# Substitutions in a minibinder against a LytTR family regulator

Target, a LytTR family transcriptional regulator from Dyella tabacisoli (possibly a single domain): MCSQTPVALDQVDWLETQSNYLALHIGDATFLICQIIKAFETQLDPRQFARVHRRAMVSLYNIQDLKPRINGDAELRLRTGQVVRVSRSY

Starting minibinder, 66 residues: MSIKEKAEEMKNQAEEELKKDPDDPLLLIFLKIFEKLLNEEYKKSMSKEEIEEFFEYFEEYLEEKQ

The two are predicted to dock like this:
């Protein structure tokens, strides 16, 4: 049974799929909800969040830098310490 | 051109491309990074060489879209 803990969406730093749940990361805390990322994406402000991976979205406020890779991919570094691979066409 | 001048020019280019493709997540990320460059928030996270590589990546992206 999934948690229904209320989460302020504008405080989410980044999110990712974990098994059958969507993990919402806020600082050092993680909240699991029962939603698929595609459906949850429609609830987020597209000016604040970007879908960078089929399994991940990031808050634009959480972006530290983007470092290019030779094959047209890049590494998106987050202020919270994660590194996410992105491609030109996701 | 200075880093800030290039960032401003490229930010304008990204804004124009976003009008054509409003949901492109990479354009949104580019815009955010250009904003950081213009506000000098990048000084401790990116070297000059990394910034120049980022500019080249953006230019290649625009060529690929066109």
């Amino acid at each position: 049974m999934c948690s229904q803990t209320p989460v302020a969406l504008d405080q989410v730093d980044w999110l990712e799929t974990q098994s059958n749940y969507l993990a919402l990361h806020i600082g050092d805390a993680t909240f699991l909800i029962c939603q698929i990322i595609k459906a949850f994406e429609t609830q987020l402000d597209p000016r604040q969040f970007a879908r960078v991976h089929r399994r991940a979205m990031v808050s634009l406020y959480n972006i530290q830098d983007l470092k290019p890779r030779i094959n047209g991919d890049a590494e998106l570094r987050l202020r919270t310490g994660q590194v996410v691979r992105v491609s030109r066409s996701y | 051109m200075s880093i800030k001048e290039k960032a401003e020019e490229m930010k304008n280019q990204a804004e124009e491309e976003l009008k054509k493709d409003p949901d492109d997540p990479l354009l949104l990320i580019f815009l955010k990074i250009f904003e950081k460059l213009l506000n000098e928030e990048y000084k401790k996270s990116m070297s000059k060489e990394e910034i120049e590589e980022f500019f080249e990546y953006f230019e290649e992206y625009l060529e690929e879209k066109q």

The site centres on the target's hydrophobic Leu60, Ile63, Leu66 and Leu76, bordered by Gln64, Asp65, Pro68 and Arg88. Binder helix 2 covers the centre, while helix 4 reaches target Leu66, Pro68 and Arg88. All structures and binding outcomes here are computational predictions, not measurements. Substitutions always refer to the binder, and the parent sequence is the best design so far.

## Round 1

Taken on its own, the pair p.Ile29Trp and p.Glu53Trp appears to strongly disfavor predicted binding. In the parent sequence, Ile29 sits against target Ile63 and Leu76, and Glu53 against target Pro68. The variant cannot be placed reliably, possibly because an indole is too bulky at one or both positions.

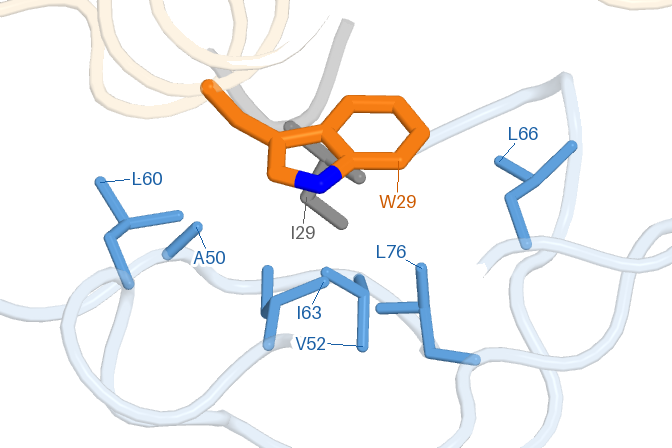
p.Ile29Trp near target Ile63 and Leu76, with the old side chain gray, the new one orange and target residues blue. The close-ups each come from a single predicted structure, whose polar contacts are dashed; the description keeps to bonds found in a majority of the models.

## Round 2

Computationally, the binder carrying p.Leu28Gln, p.Glu53Lys and p.Tyr61Trp binds unfavorably compared with the parent sequence. The replaced residues touch target Leu60, Pro68 and Arg88, respectively. Glutamine may be too polar for the first contact, but no dependable complex emerges to confirm this.

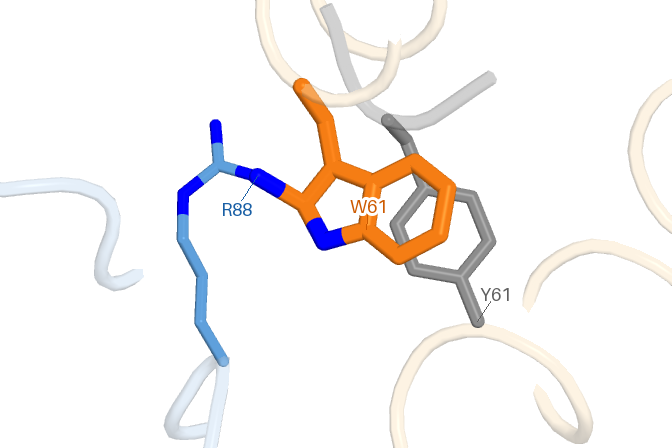
p.Tyr61Trp beside target Arg88.

## Round 3

Upon p.Gln13Met and p.Lys32Arg, the complex is predicted to form more readily. Binder position 13, in helix 1, has no lasting contact before or after. In helix 2, Lys32 rests against target Leu60 and Tyr61, whereas arginine keeps the former contact and hydrogen-bonds to that leucine's backbone. This bond plausibly outweighs the nearby positive charge of target Arg79. Both substitutions are carried forward.

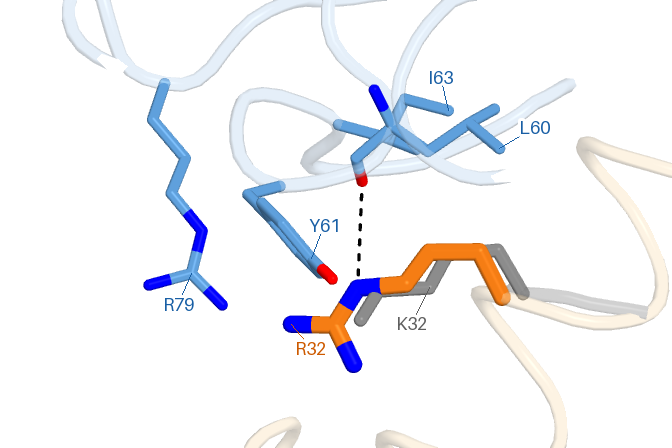
p.Lys32Arg with target Leu60, Tyr61 and Arg79.

## Round 4

Comparing p.Phe30Trp, p.Glu50Lys and p.Phe54Trp with the parent sequence, the predicted advantage goes to the parent. Binder Trp30 still meets target Leu66. Binder Lys50 gains a salt bridge to target Asp65, and binder Trp54 hydrogen-bonds to target Asp65 and the Leu66 backbone. However, binder Ile33 and Tyr57 lose contact with those same target residues, respectively, suggesting that larger rings disturb neighbouring packing.

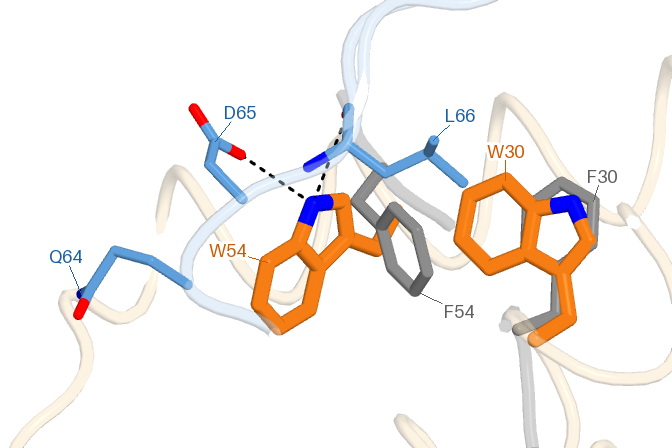
p.Phe54Trp and p.Phe30Trp near target Asp65 and Leu66.

## Round 5

As a set, p.Arg32Ser, p.Lys36Ala and p.Glu50His appear to greatly disfavor modelled binding. Binder Arg32 and Lys36 originally hydrogen-bond to the target backbone at Leu60, Ile63 and Gln64, while binder Glu50 has no stable partner. The variant's placement is uncertain, but serine and alanine probably cannot reach that backbone.

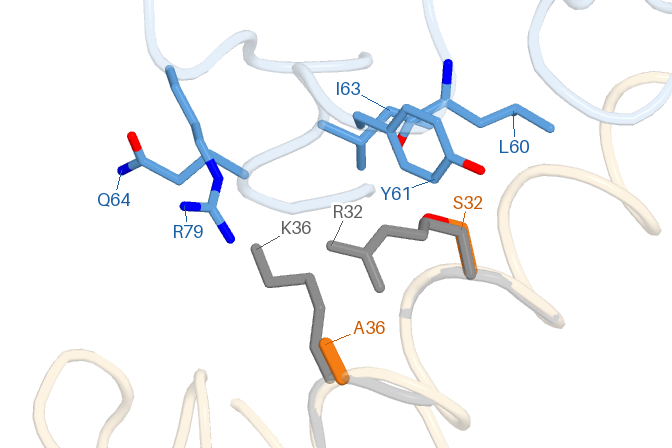
p.Arg32Ser and p.Lys36Ala overlaid on the parent pose, near target Leu60, Ile63 and Gln64.

## Round 6

Computationally, the binder carrying p.Pro25Leu, p.Ile29Phe and p.Tyr61Glu binds far less favorably than the parent sequence, with no well-defined arrangement. Binder Pro25 and Tyr61 originally meet target Val86 and Arg88. Binder Ile29 nestles among target Ile63, Leu66, Leu76 and Val86, where a rigid ring may not fit.

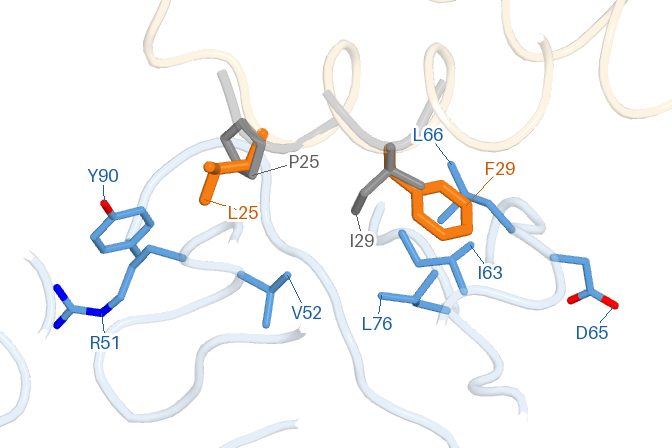
p.Ile29Phe and p.Pro25Leu overlaid on the parent pose, near target Val52, Ile63 and Leu76.

## Round 7

Upon p.Tyr57Ala and p.Tyr61Trp, the modelled complex forms much less readily, and its geometry is unresolved. Alanine removes the helix 4 ring covering target Leu66, Lys67 and Pro68, a likely cost. Tryptophan enlarges the ring beside target Arg88 and may also contribute.

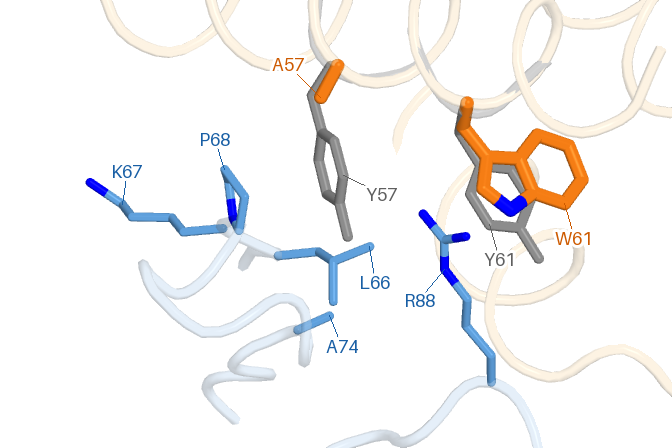
p.Tyr57Ala and p.Tyr61Trp overlaid on the parent pose, near target Leu66, Pro68 and Arg88.

## Round 8

For p.Pro25Phe, p.Leu26Phe and p.Ser45Asn versus the parent sequence, computed binding favors the parent. Binder Phe25 trades target Val86 for Val52 and Tyr90, binder Phe26 adds target Ala74, and binder Asn45 gains a backbone hydrogen bond with target Gln64. Meanwhile, binder Ile29 loses target Val86, and binder Lys36 shifts a backbone bond from target Ile63 to Tyr61. The added bulk may unseat helix 2.

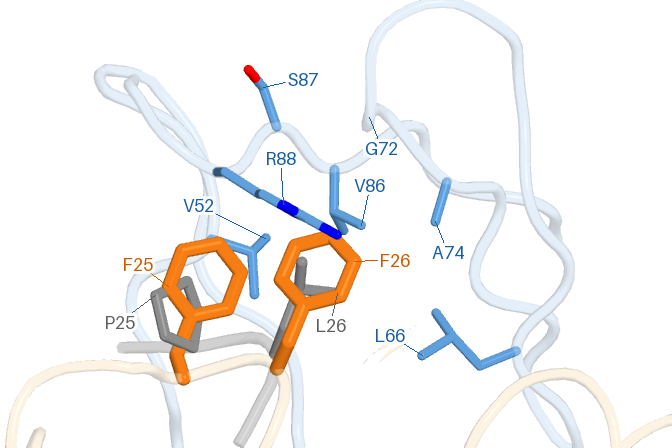
p.Leu26Phe and p.Pro25Phe with target Val52, Ala74 and Val86.

## Round 9

Taken together, p.Pro25Lys, p.Ile33Val and p.Ser45Phe appear to sharply disfavor predicted binding. Binder position 25 moves from target Val86 to Tyr90, binder Val33 only grazes target Ile63, and binder Phe45 retains target Gln64. Binder Lys36 loses its bond to the target Ile63 backbone, which may matter, though no single substitution can be blamed.

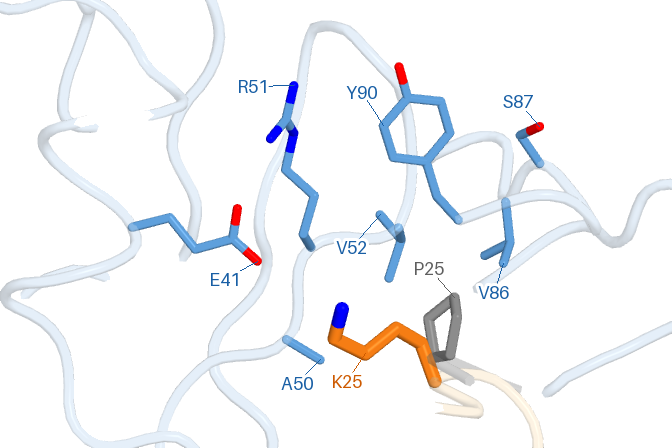
p.Pro25Lys near target Val52, Val86 and Tyr90.

## Round 10

Computationally, the binder carrying p.Phe30Lys, p.Arg32Met and p.Glu41Lys binds very unfavorably compared with the parent sequence and finds no convincing orientation. Binder Lys30 would put a charge against hydrophobic target Leu66, and methionine cannot reproduce arginine's hydrogen bond to target Leu60. Binder Glu41 has no steady contact to lose.

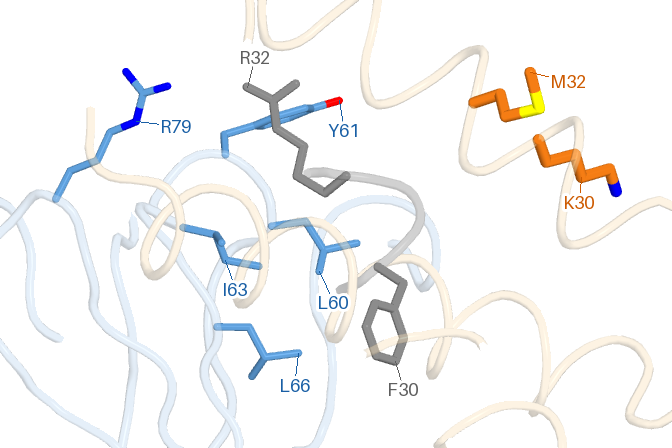
p.Arg32Met and p.Phe30Lys overlaid on the parent pose, near target Leu60 and Leu66.

## Round 11

Upon p.Leu28Met, p.Phe30Tyr and p.Ser45Thr, the complex is expected to form far less readily. The original residues contact target Leu60, Leu66 and Gln64, respectively. Burying the tyrosine hydroxyl could be costly, but without a trustworthy structure, so large an effect from conservative changes remains unexplained.

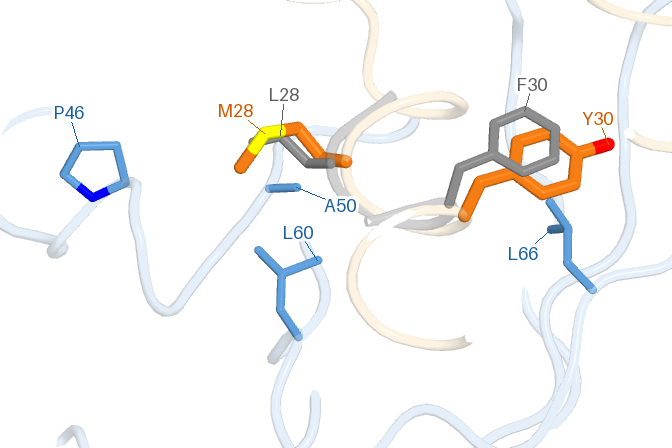
p.Leu28Met and p.Phe30Tyr with target Leu60 and Leu66.

## Round 12

Setting p.Leu26Pro and p.Phe30Asn against the parent sequence gives the parent a large predicted advantage. Both original side chains cover target Leu66, and the leucine also reaches target Val86 and Arg88. The variant has no reliable placement. Proline may distort helix 2, and asparagine offers little hydrophobic surface.

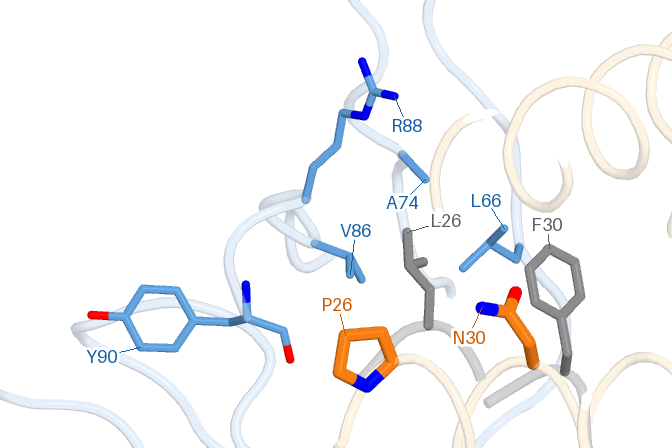
p.Leu26Pro and p.Phe30Asn near target Leu66, Val86 and Arg88.

## Round 13

In combination, p.Ile29Phe, p.Ser45Tyr and p.Tyr57Glu appear to heavily disfavor computed binding, leaving the binding mode uncertain. Binder position 29 again brings a ring to the hydrophobic centre, and position 45 grows beside target Gln64. Glutamate probably suits target Leu66 and Pro68 less well than the aromatic ring it replaces.

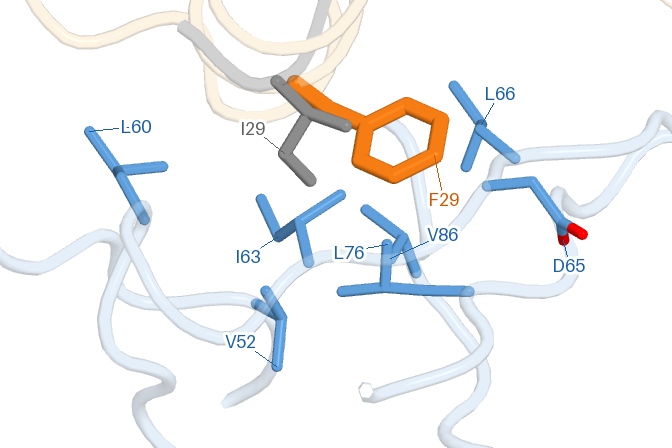
p.Ile29Phe overlaid on the parent pose, among target Ile63, Leu66, Leu76 and Val86.

## Round 14

Computationally, the binder carrying p.Asp24Lys and p.Leu26Met binds comparably to the parent sequence, which is retained. Binder position 24 stays unengaged, and Met26 keeps target Val86 but not Leu66 or Arg88. Binder Pro25 and Ile29 also lose some packing, perhaps offset by new contacts from binder Tyr57 to target Gly72 and Asp73.

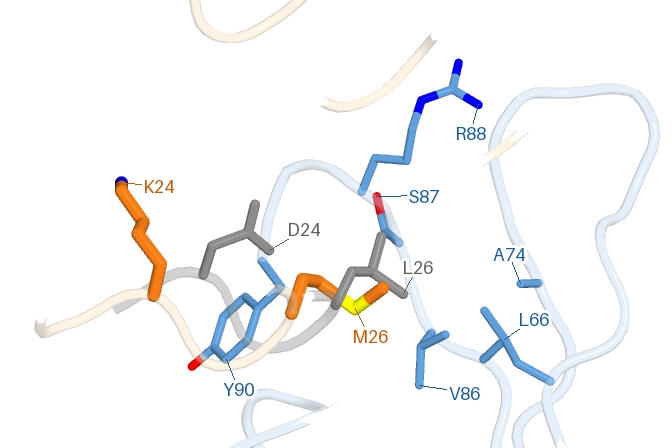
p.Leu26Met and p.Asp24Lys near target Leu66, Val86 and Arg88.

## Round 15

Upon p.Pro25Asn and p.Leu26Val, the predicted complex forms less readily. The binder shifts: its Asn25 hydrogen-bonds to the target backbone at Ser87 and Arg88, its Asp24 pairs with that arginine, and its Val26 leaves target Leu66 and Val86 for Asp73 and Ala74. These peripheral gains seem not to repay binder Ile29 losing target Ile63 and Leu76, and binder Arg32 losing its backbone bond.

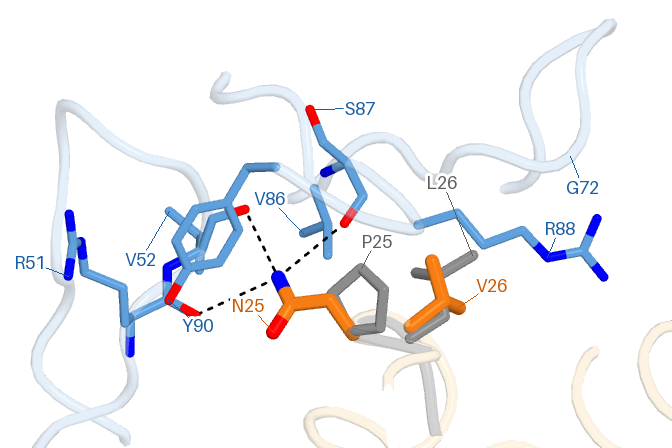
p.Pro25Asn and p.Leu26Val near target Ser87, Arg88 and Tyr90, with the old binder overlaid on the new pose.

## Round 16

Comparing p.Asp24Lys, p.Pro25Ala and p.Tyr57Phe with the parent sequence, the predicted advantage goes to the variant. Binder loop residue Lys24 now hydrogen-bonds to the target Arg88 backbone and lies against target Tyr90. Binder Ala25 exchanges target Val86 for Val52 and makes a main-chain hydrogen bond with target Tyr90, plausibly using the amide hydrogen that proline lacks. Binder Phe57 keeps the tyrosine's contacts and adds target Ala74, while binder Tyr61 leaves target Arg88. All three substitutions are carried forward.

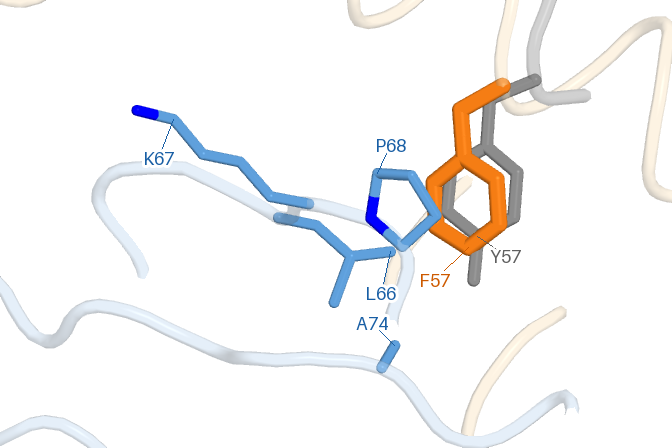
p.Tyr57Phe with target Leu66, Lys67, Pro68 and Ala74.

## Round 17

As a group, p.Leu26Asp, p.Leu28Pro and p.Ile33Gln appear to strongly disfavor predicted binding, and no credible complex results. Helix 2 loses hydrophobic side chains covering target Leu60, Ile63, Leu66 and Val86. Polar replacements probably match this surface poorly, and proline may break the helix.

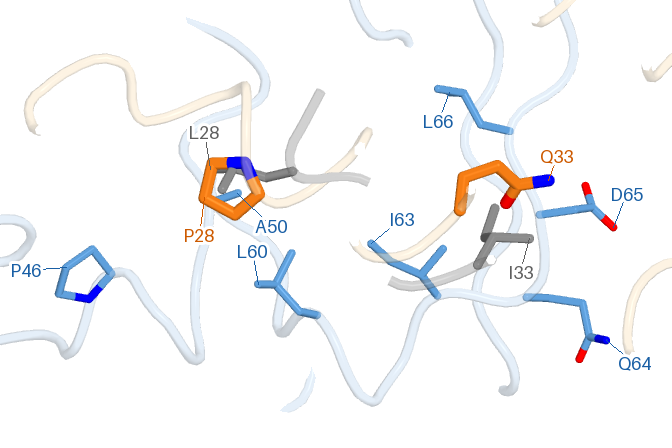
p.Ile33Gln and p.Leu28Pro near target Leu60, Ile63 and Asp65.

## Round 18

Computationally, the binder carrying p.Ile33Val, p.Met46Lys and p.Tyr61Phe binds favorably compared with the parent sequence. In a binder loop, Lys46 replaces glancing contacts with a salt bridge to target Asp65, despite nearby target Arg77. Binder Glu50 also no longer sits near that aspartate. Better charge pairing is the likeliest explanation, since binder Val33 only brushes target Ile63 and Leu66, and binder Phe61 has no lasting contact. All three substitutions are carried forward.

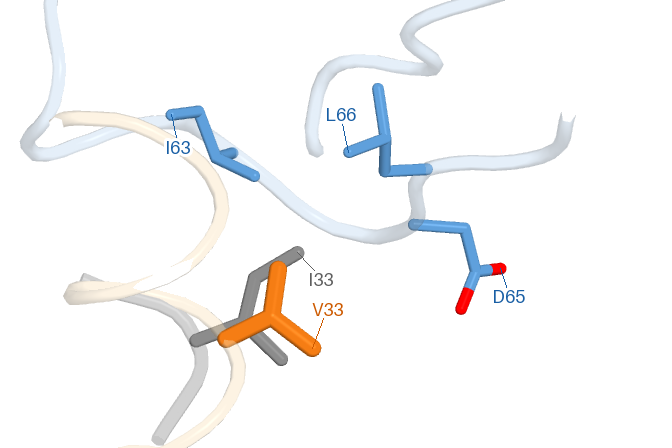
p.Ile33Val with target Ile63, Asp65 and Leu66.

## Round 19

Upon p.Leu26Met, p.Phe30Gln and p.Ser45Thr, the modelled complex forms less readily. Binder Gln30 scarcely reaches target Leu66, and binder Met26 and Phe57 both leave it while gaining contacts along target Gly72 to Ala74. Binder position 45 remains unengaged. Uncovering the target leucine probably accounts for the loss.

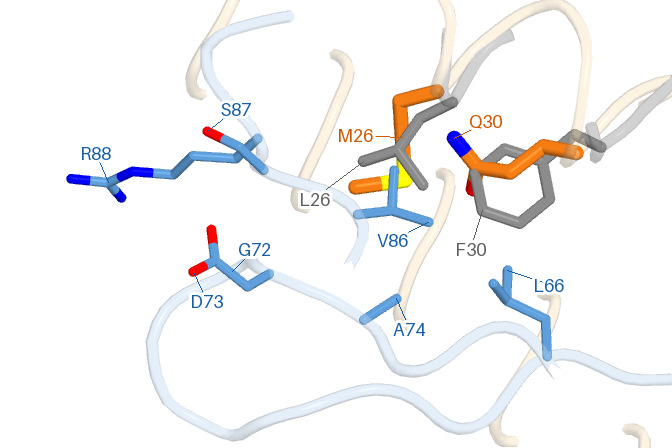
p.Leu26Met and p.Phe30Gln near target Leu66, Ala74 and Val86.

## What the predictions favor

The best design comes from round 18 and is predicted to bind far better than the start. It carries p.Gln13Met, p.Asp24Lys, p.Pro25Ala, p.Lys32Arg, p.Ile33Val, p.Met46Lys, p.Tyr57Phe and p.Tyr61Phe.

Final sequence: MSIKEKAEEMKNMAEEELKKDPDKALLLIFLRVFEKLLNEEYKKSKSKEEIEEFFEFFEEFLEEKQ

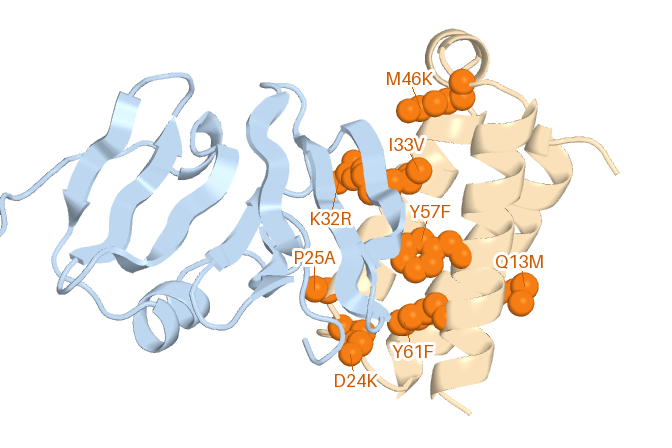
The final complex, with the target pale blue, the binder pale orange and side chains that differ from the start as orange spheres.

Because every round combines substitutions, individual preferences are inferences. The predictions favor a hydrophobic binder face, with aliphatic Leu26, Leu28 and Ile29 over the target's nonpolar centre and aromatic Phe30, Phe54 and Phe57 around target Leu66.

At the rim, they favor hydrogen bonds to the target backbone, made by the binder's long Arg32 and Lys36 and its Tyr42, and by its Lys24 and small Ala25 near target Arg88 and Tyr90. A positive charge at binder position 46 complements target Asp65.

The predictions argue against rings at binder position 29, polar replacements at 30, short side chains at 32 and 36, loss of the ring at 57, and prolines within helix 2. They also disfavor edge contacts gained at the expense of central packing.